Mutating a minibinder against a Streptomyces STAS domain-containing protein

Target, a STAS domain-containing protein from Streptomyces (possibly one domain of it): MSVEAEVTVTVVDDVRIVRVAGDYDAEGAETLAHALALPAETGTSGTVVDLAKVTFADSSFLHTLLAAQYRHQTSGIPLVLAEVTPVLQRLLELTDVARAFTVAQTVPTATETVHARKSSTRRQ

Starting binder: SFSSKENAMALNVLRQIREMLEEELKTASGEEREGIQERLMKLRRFYAIVEVEYEEAVEEEARQ

Folding the sequences together gives this model.
């Protein structure tokens, strides 16, 4: 379906949950990039990207996620992908970018992962 | 197994990345050039595999 990429942001336990729905092309990728920007207004412990509802993606979507991961990593702020569908997991593997991301099965598990990583990865 | 629509999406993404890398190759040199060429070889192999899977999915769906 449709042209409408939808991005919603909620906060749980000081973690920004960015839910991504719909078809992602260049326009949708820009909307997502803004939602993933740092510094966050709220949810400053880290970011979870909820991918359960993504129905189409192109290379601009992947580049947006990679740029966000790079920005998070260099800022010492965790980013975790949640609810990665088999289709999207395949895309990450075929394009050789899967290793760039931390993945959790569910949003709650991803949130726990953000908290676990927030304090431990900055030292080295 | 993946549907024909899902395979078509993968082919499109692989093509887009290949085109980007081919453009980067025009100005790359040394180890950067070798790295891009290795990625391109992997992408071309994956593209061929997904192409077969796409064709198989189309045939399977036509029987339903």
């Amino acid at each position: 379906m449709s042209v409408e990429a939808e991005v919603t942001v909620t906060v749980v336990d000081d973690v920004r949950i960015v839910r991504v729905a719909g078809d992602y092309d260049a326009e949708g990728a820009e909307t997502l990039a803004h939602a993933l920007a740092l510094p966050a207004e709220t949810g400053t412990s880290g970011t979870v990207v909820d991918l359960a509802k993504v129905t189409f993606a192109d290379s601009s979507f992947l580049h947006t996620l990679l740029a966000a991961q790079y920005r998070h990593q260099t800022s010492g702020i965790p980013l975790v992908l949640a609810e990665v569908t088999p289709v999207l997991q395949r895309l990450l593997e075929l394009t050789d970018v899967a290793r760039a991301f931390t993945v959790a099965q569910t949003v709650p598990t991803a949130t726990e992962t953000v908290h676990a990583r927030k304090s431990s990865t900055r030292r080295q | 197994s993946f549907s024909s629509k899902e395979n078509a999406m993968a082919l499109n993404v692989l093509r887009q990345i290949r085109e980007m890398l081919e453009e980067e190759l025009k100005t790359a040199s040394g180890e950067e050039r070798e790295g891009i060429q290795e990625r391109l070889m992997k992408l071309r192999r994956f593209y061929a595999i997904v192409e077969v899977e796409y064709e198989e999915a189309v045939e399977e769906e036509a029987r339903q």

Nothing was tested at the bench, and every structure and effect on binding below is a model's prediction.

Round 1. The R44->K variant's affinity probably stayed level with that of the starting binder, which remained the running best. Neither arginine nor lysine at this site in the binder's second helix touched the target steadily, and the swap preserved the positive charge.

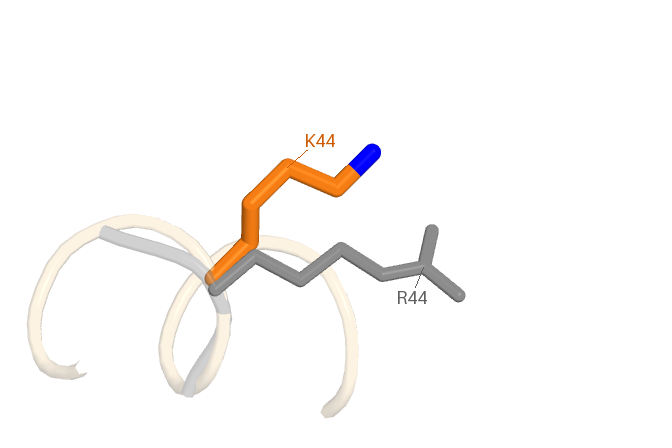
R44->K, with the old side chain in gray and the new in orange; target residues, blue in close-ups, are too distant to appear. Throughout, dashed lines are the polar contacts of just the one model drawn; the discussion ignores those that don't recur across predictions.

Round 2. Computed for V50->A: much weaker binding to the target. V50, in the binder's second helix, had rested against target R90 and L94, whereas the alanine variant could not be placed reliably on the target. Removing valine's two methyl groups may have left a gap beside those side chains.

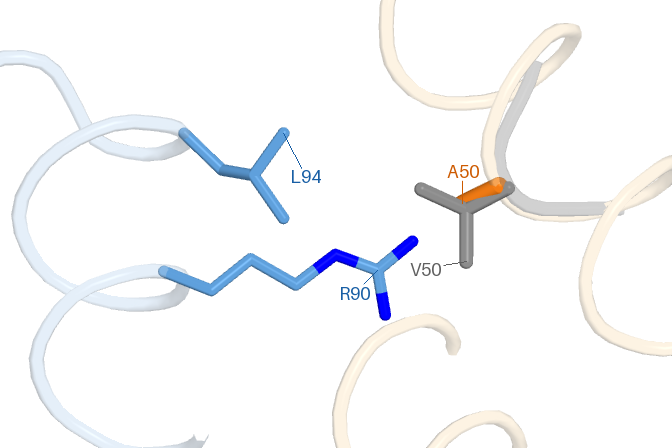
V50->A, overlaid on the earlier pose, with target R90 and L94.

Round 3. The binder carrying R18->I/E55->D was predicted to outperform the running best in binding the target, and took its place. Neither position 18 in the binder's first helix nor position 55 in its second made a lasting target contact, before or after. The contacts therefore did not explain the gain, and neither mutation could be credited alone.

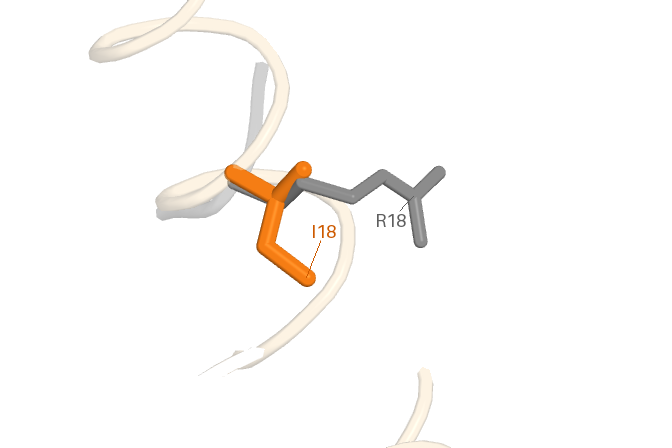
R18->I, with no target residue near enough to draw.

Round 4. E38->K vs. the running best: about equivalent in predicted binding, so it was not kept. This second-helix position stayed clear of the interface with either side chain, which is probably why even a charge reversal was tolerated.

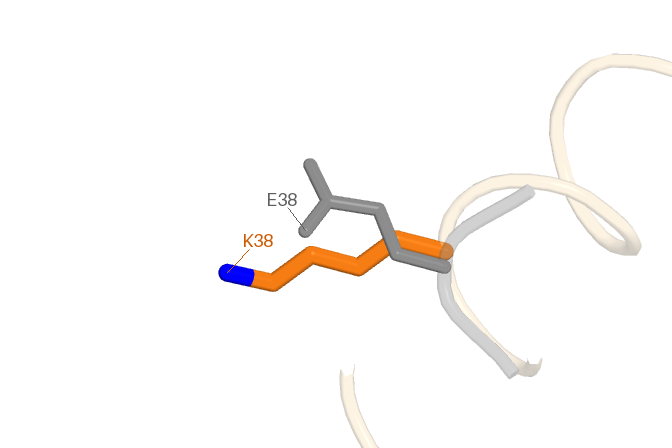
E38->K, with no target residue within drawing range.

Round 5. Carrying E6->R/A10->V, the binder formed a modeled interaction far weaker than that of the running best. In its first helix, E6 had lain against target V87, while A10 had only grazed target R90, L91 and L94. The variant had no dependable bound arrangement. Arginine might have been repelled by target R90, or valine, which branches close to the backbone, might have fitted poorly, but the two effects could not be separated.

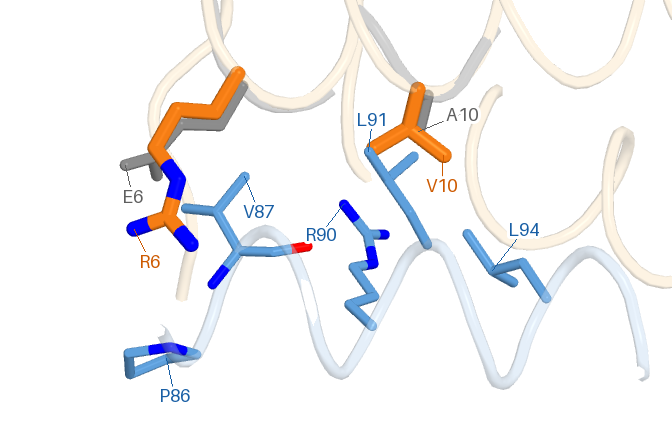
E6->R/A10->V, overlaid on the earlier pose, with target P86, V87, R90, L91 and L94.

Round 6. When F2->K was modeled, the complex was severely destabilized. F2, in the loop at the binder's N-terminus, had covered target P86, V87 and R90, and with lysine the binder's position became uncertain. A flat aromatic ring can lie against proline, valine and arginine alike, a role that a flexible, charged side chain probably could not fill.

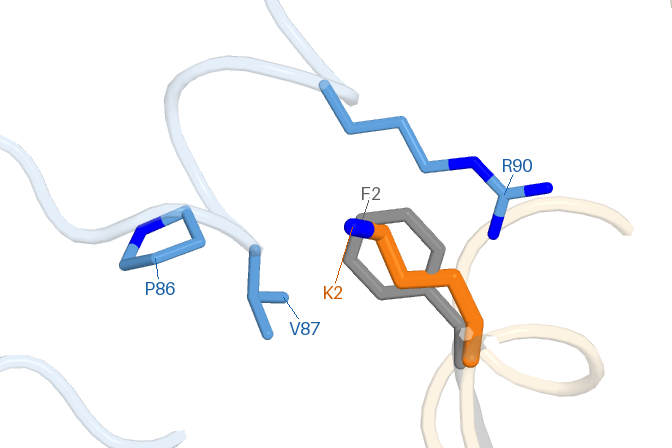
F2->K, overlaid on the earlier pose, with target P86, V87 and R90.

Round 7. The V50->E variant's affinity probably sank far below that of the running best, where binder V50 touched target L94. Although target R90 offered a possible salt bridge nearby, no convincing complex emerged. Together with the alanine result, this suggested a preference for a compact hydrophobic group beside the target's leucine.

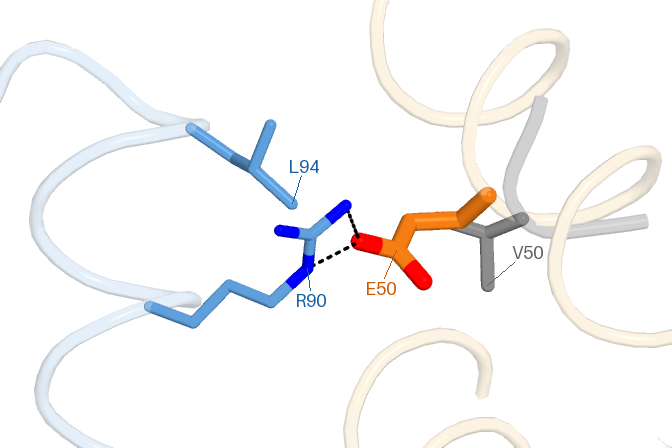
V50->E with target R90 and L94.

Round 8. Computed for N7->L: a steep fall in binding to the target. N7, in the binder's first helix, had hydrogen-bonded to target R90, and the variant lacked a well-defined binding mode. Leucine's side chain cannot form that bond, but its nonpolar bulk next to a charged group could equally have been responsible.

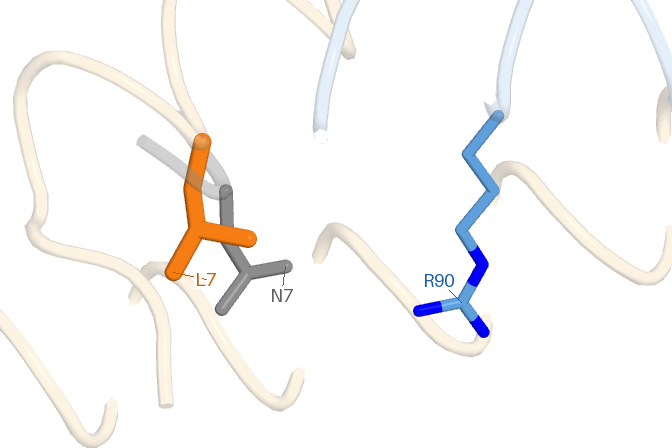
N7->L with target R90.

Round 9. The binder carrying I18->R/V50->I was predicted to underperform the running best by a wide margin. Binder I18 had made no stable target contact and V50 had met target L94, but the double mutant could not be docked with confidence. Isoleucine's extra carbon may have crowded the interface. However, restoring R18 also undid part of round 3, so the cause remained ambiguous.

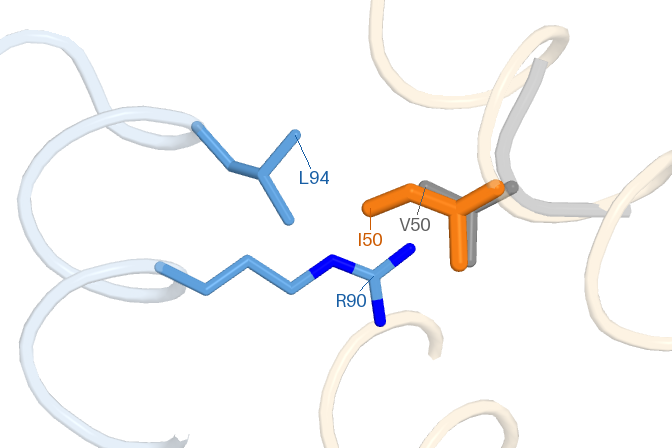
V50->I, overlaid on the earlier pose, with target R90 and L94.

Round 10. L14->E vs. the running best: far weaker in predicted binding. L14, in the binder's first helix, had nestled against target L94, and the glutamate variant found no reliable fit. Burying a carboxylate means stripping away its water, a cost that a neighboring leucine presumably could not repay.

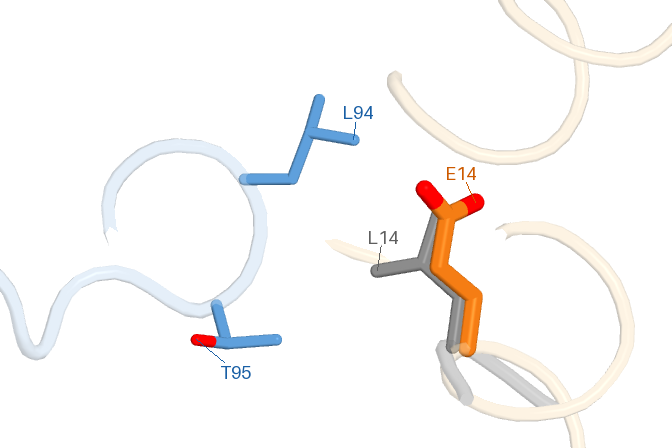
L14->E, overlaid on the earlier pose, with target L94 and T95.

Round 11. Carrying M9->D, the binder was expected to interact with the target much more weakly than the running best did. M9 had reached from the binder's first helix to target F56 and L91, whereas the variant's placement was unresolved. Short, charged aspartate probably offered neither the reach nor the nonpolar surface that those residues favored.

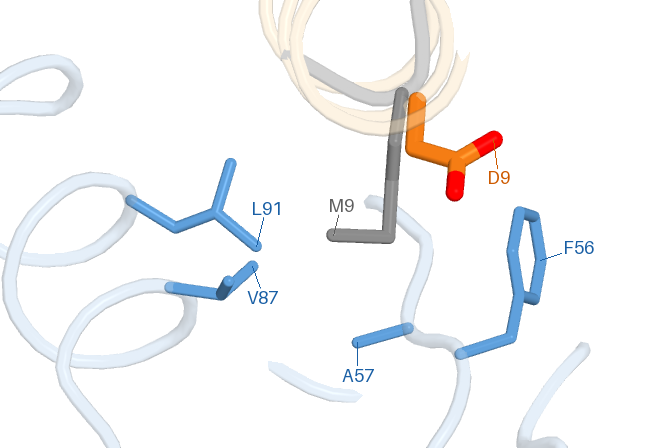
M9->D, overlaid on the earlier pose, with target F56, A57, V87 and L91.

Round 12. When L14->Y was modeled, the complex was strongly destabilized, and no trustworthy arrangement replaced the contact between binder L14 and target L94. Tyrosine is largely hydrophobic, but its rigid ring and hydroxyl may have needed too much room. With glutamate also disfavored, the site appeared to prefer a medium-sized aliphatic side chain.

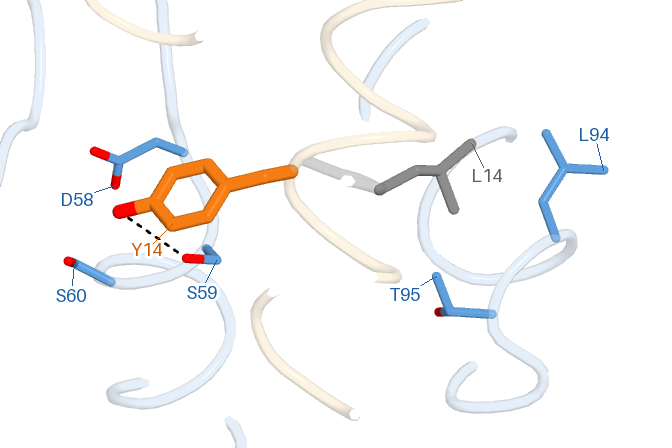
L14->Y with target D58, S59, S60, L94 and T95.

Round 13. The F2->L variant's affinity probably dropped well below that of the running best. The binder's ring had spanned target P86, V87 and R90, and with leucine the model could not settle on a complex. Since this replacement was uncharged and nonpolar, hydrophobicity alone seemed insufficient.

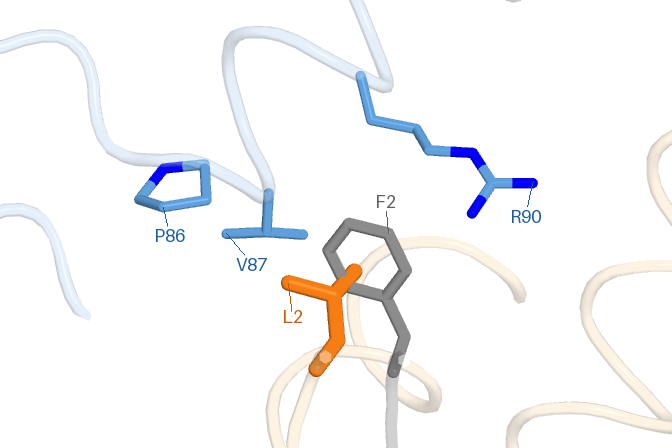
F2->L with target P86, V87 and R90.

Round 14. Computed for L43->F: essentially unaltered binding, leaving the running best in place. L43, in the binder's second helix, had leaned on target T95, and the larger phenylalanine reached both T95 and D96. Meanwhile, binder R39 lost its hydrogen bond to the backbone of target T95, so the gain and loss may have canceled.

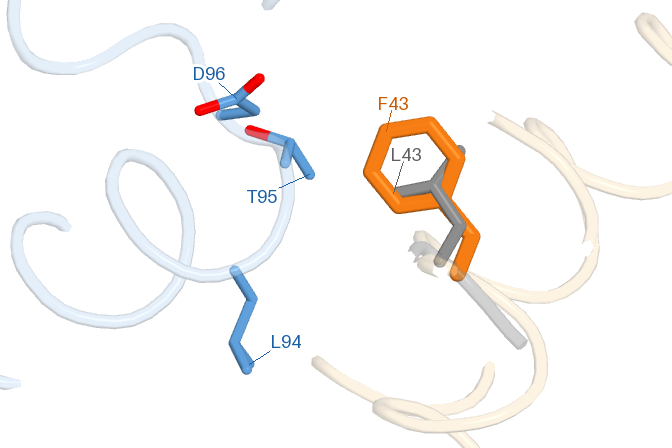
L43->F with target L94, T95 and D96.

Round 15. The binder carrying E32->A was predicted to roughly match the running best in binding the target, and was not carried forward. Neither side chain at this second-helix position engaged the target consistently, so removing the charge apparently cost little.

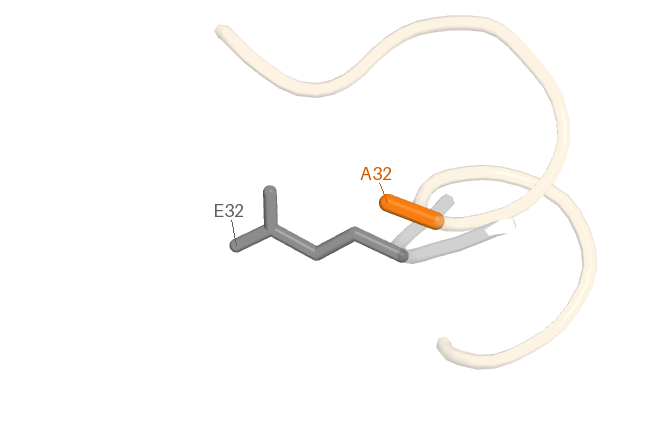
E32->A, with no target residue close enough to show.

Round 16. A10->M vs. the running best: stronger in predicted binding, making it the new running best. Where binder A10 had just brushed target R90, L91 and L94, methionine packed against V87, R90 and L91. Its long, unbranched side chain probably filled space that alanine had left empty. The gain came even though binder N7 lost its hydrogen bond to target R90 and binder V50 lost touch with target L94. That hydrogen bond was thus dispensable here, and its absence may not have explained round 8.

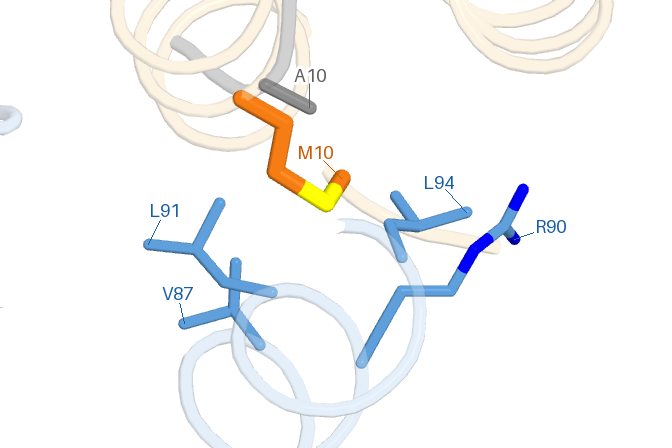
A10->M with target V87, R90, L91 and L94.

Round 17. Carrying F2->I, the binder formed a predicted interaction far weaker than that of the running best. Once again, removing the ring from target P86, V87 and R90 left the binding mode in doubt. Lysine, leucine and isoleucine had all fared badly, pointing to phenylalanine's broad aromatic face as the likely requirement.

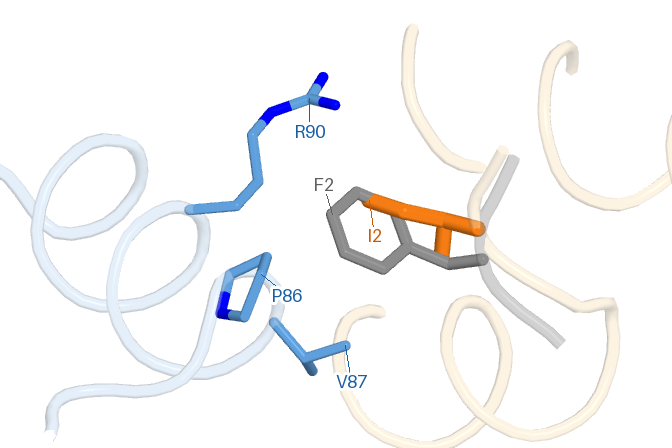
F2->I with target P86, V87 and R90.

Round 18. When V13->L was modeled, the complex was greatly destabilized. V13, in the binder's first helix, had sat against target D58, S59 and L91, while the leucine variant had no credible bound position. Both side chains are hydrophobic, so leucine's greater length and different branching probably overfilled a snug site.

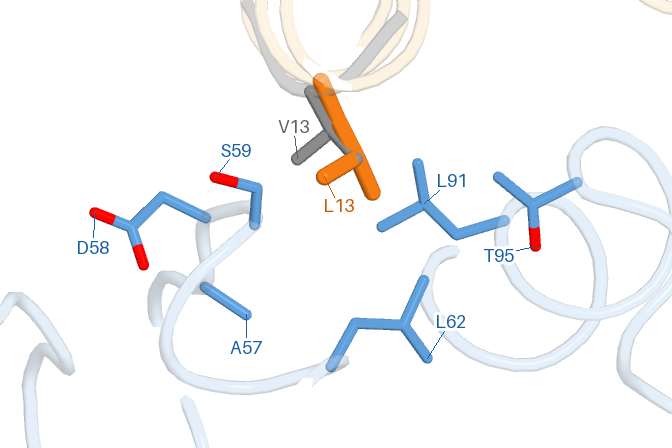
V13->L with target A57, D58, S59, L62, L91 and T95.

Round 19. The F46->N variant's affinity probably rose above that of the running best, which it replaced. F46, in the binder's second helix, had packed against target L94. Asparagine kept that contact and added a hydrogen bond to the same residue's backbone. Binder M10 and V50 also gained contacts with target L94, as did binder L43 with target T95. The smaller amide may have let the helices seat more closely while satisfying a polar backbone group.

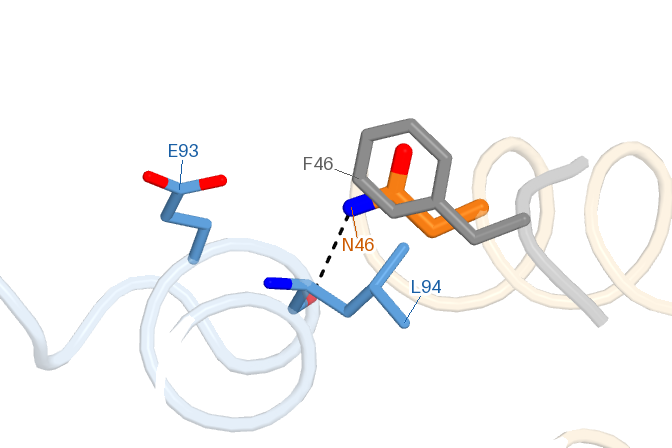
F46->N with target E93 and L94.

The best design overall carried A10->M/R18->I/F46->N/E55->D. It had a confidently modeled interface and was predicted to bind far better than the starting binder.

Final binder: SFSSKENAMMLNVLRQIIEMLEEELKTASGEEREGIQERLMKLRRNYAIVEVEYDEAVEEEARQ

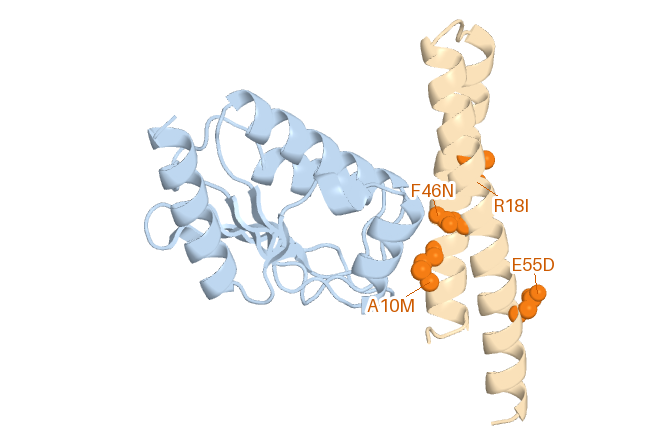
The final complex, with the target in pale blue, the binder in pale orange and the side chains that differ from the start as orange spheres.

The predictions favored a binder that closely covered the target's helical patch of P86, V87, R90, L91 and L94. On the binder, that meant an aromatic ring at position 2, a long, flexible hydrophobic side chain at 10, valine at 13 and 50, and leucine at 14. Binder M9 extended this nonpolar face to target F56 and A57, and binder I17 and L43 met target T95.

Polar contacts completed the modeled interface. A small amide at binder position 46 was preferred to an aromatic ring beside the backbone of target L94. Binder Q16 hydrogen-bonded to target S59 and binder R39 to the backbone of target T95, while binder K42 and E53 formed salt bridges with target D96 and R90, respectively. These last four binder residues were never mutated, so their importance was untested.

The predictions argued against losing the ring at binder position 2, placing leucine at 7, adding negative charge at 9, 14 or 50, enlarging 13 or 14, and shrinking 50. The substitutions tried at 32, 38 and 44, away from the interface, made little difference. Above all, the modeled target favored side chains of the appropriate size and shape, since even swaps between hydrophobic residues could be very costly.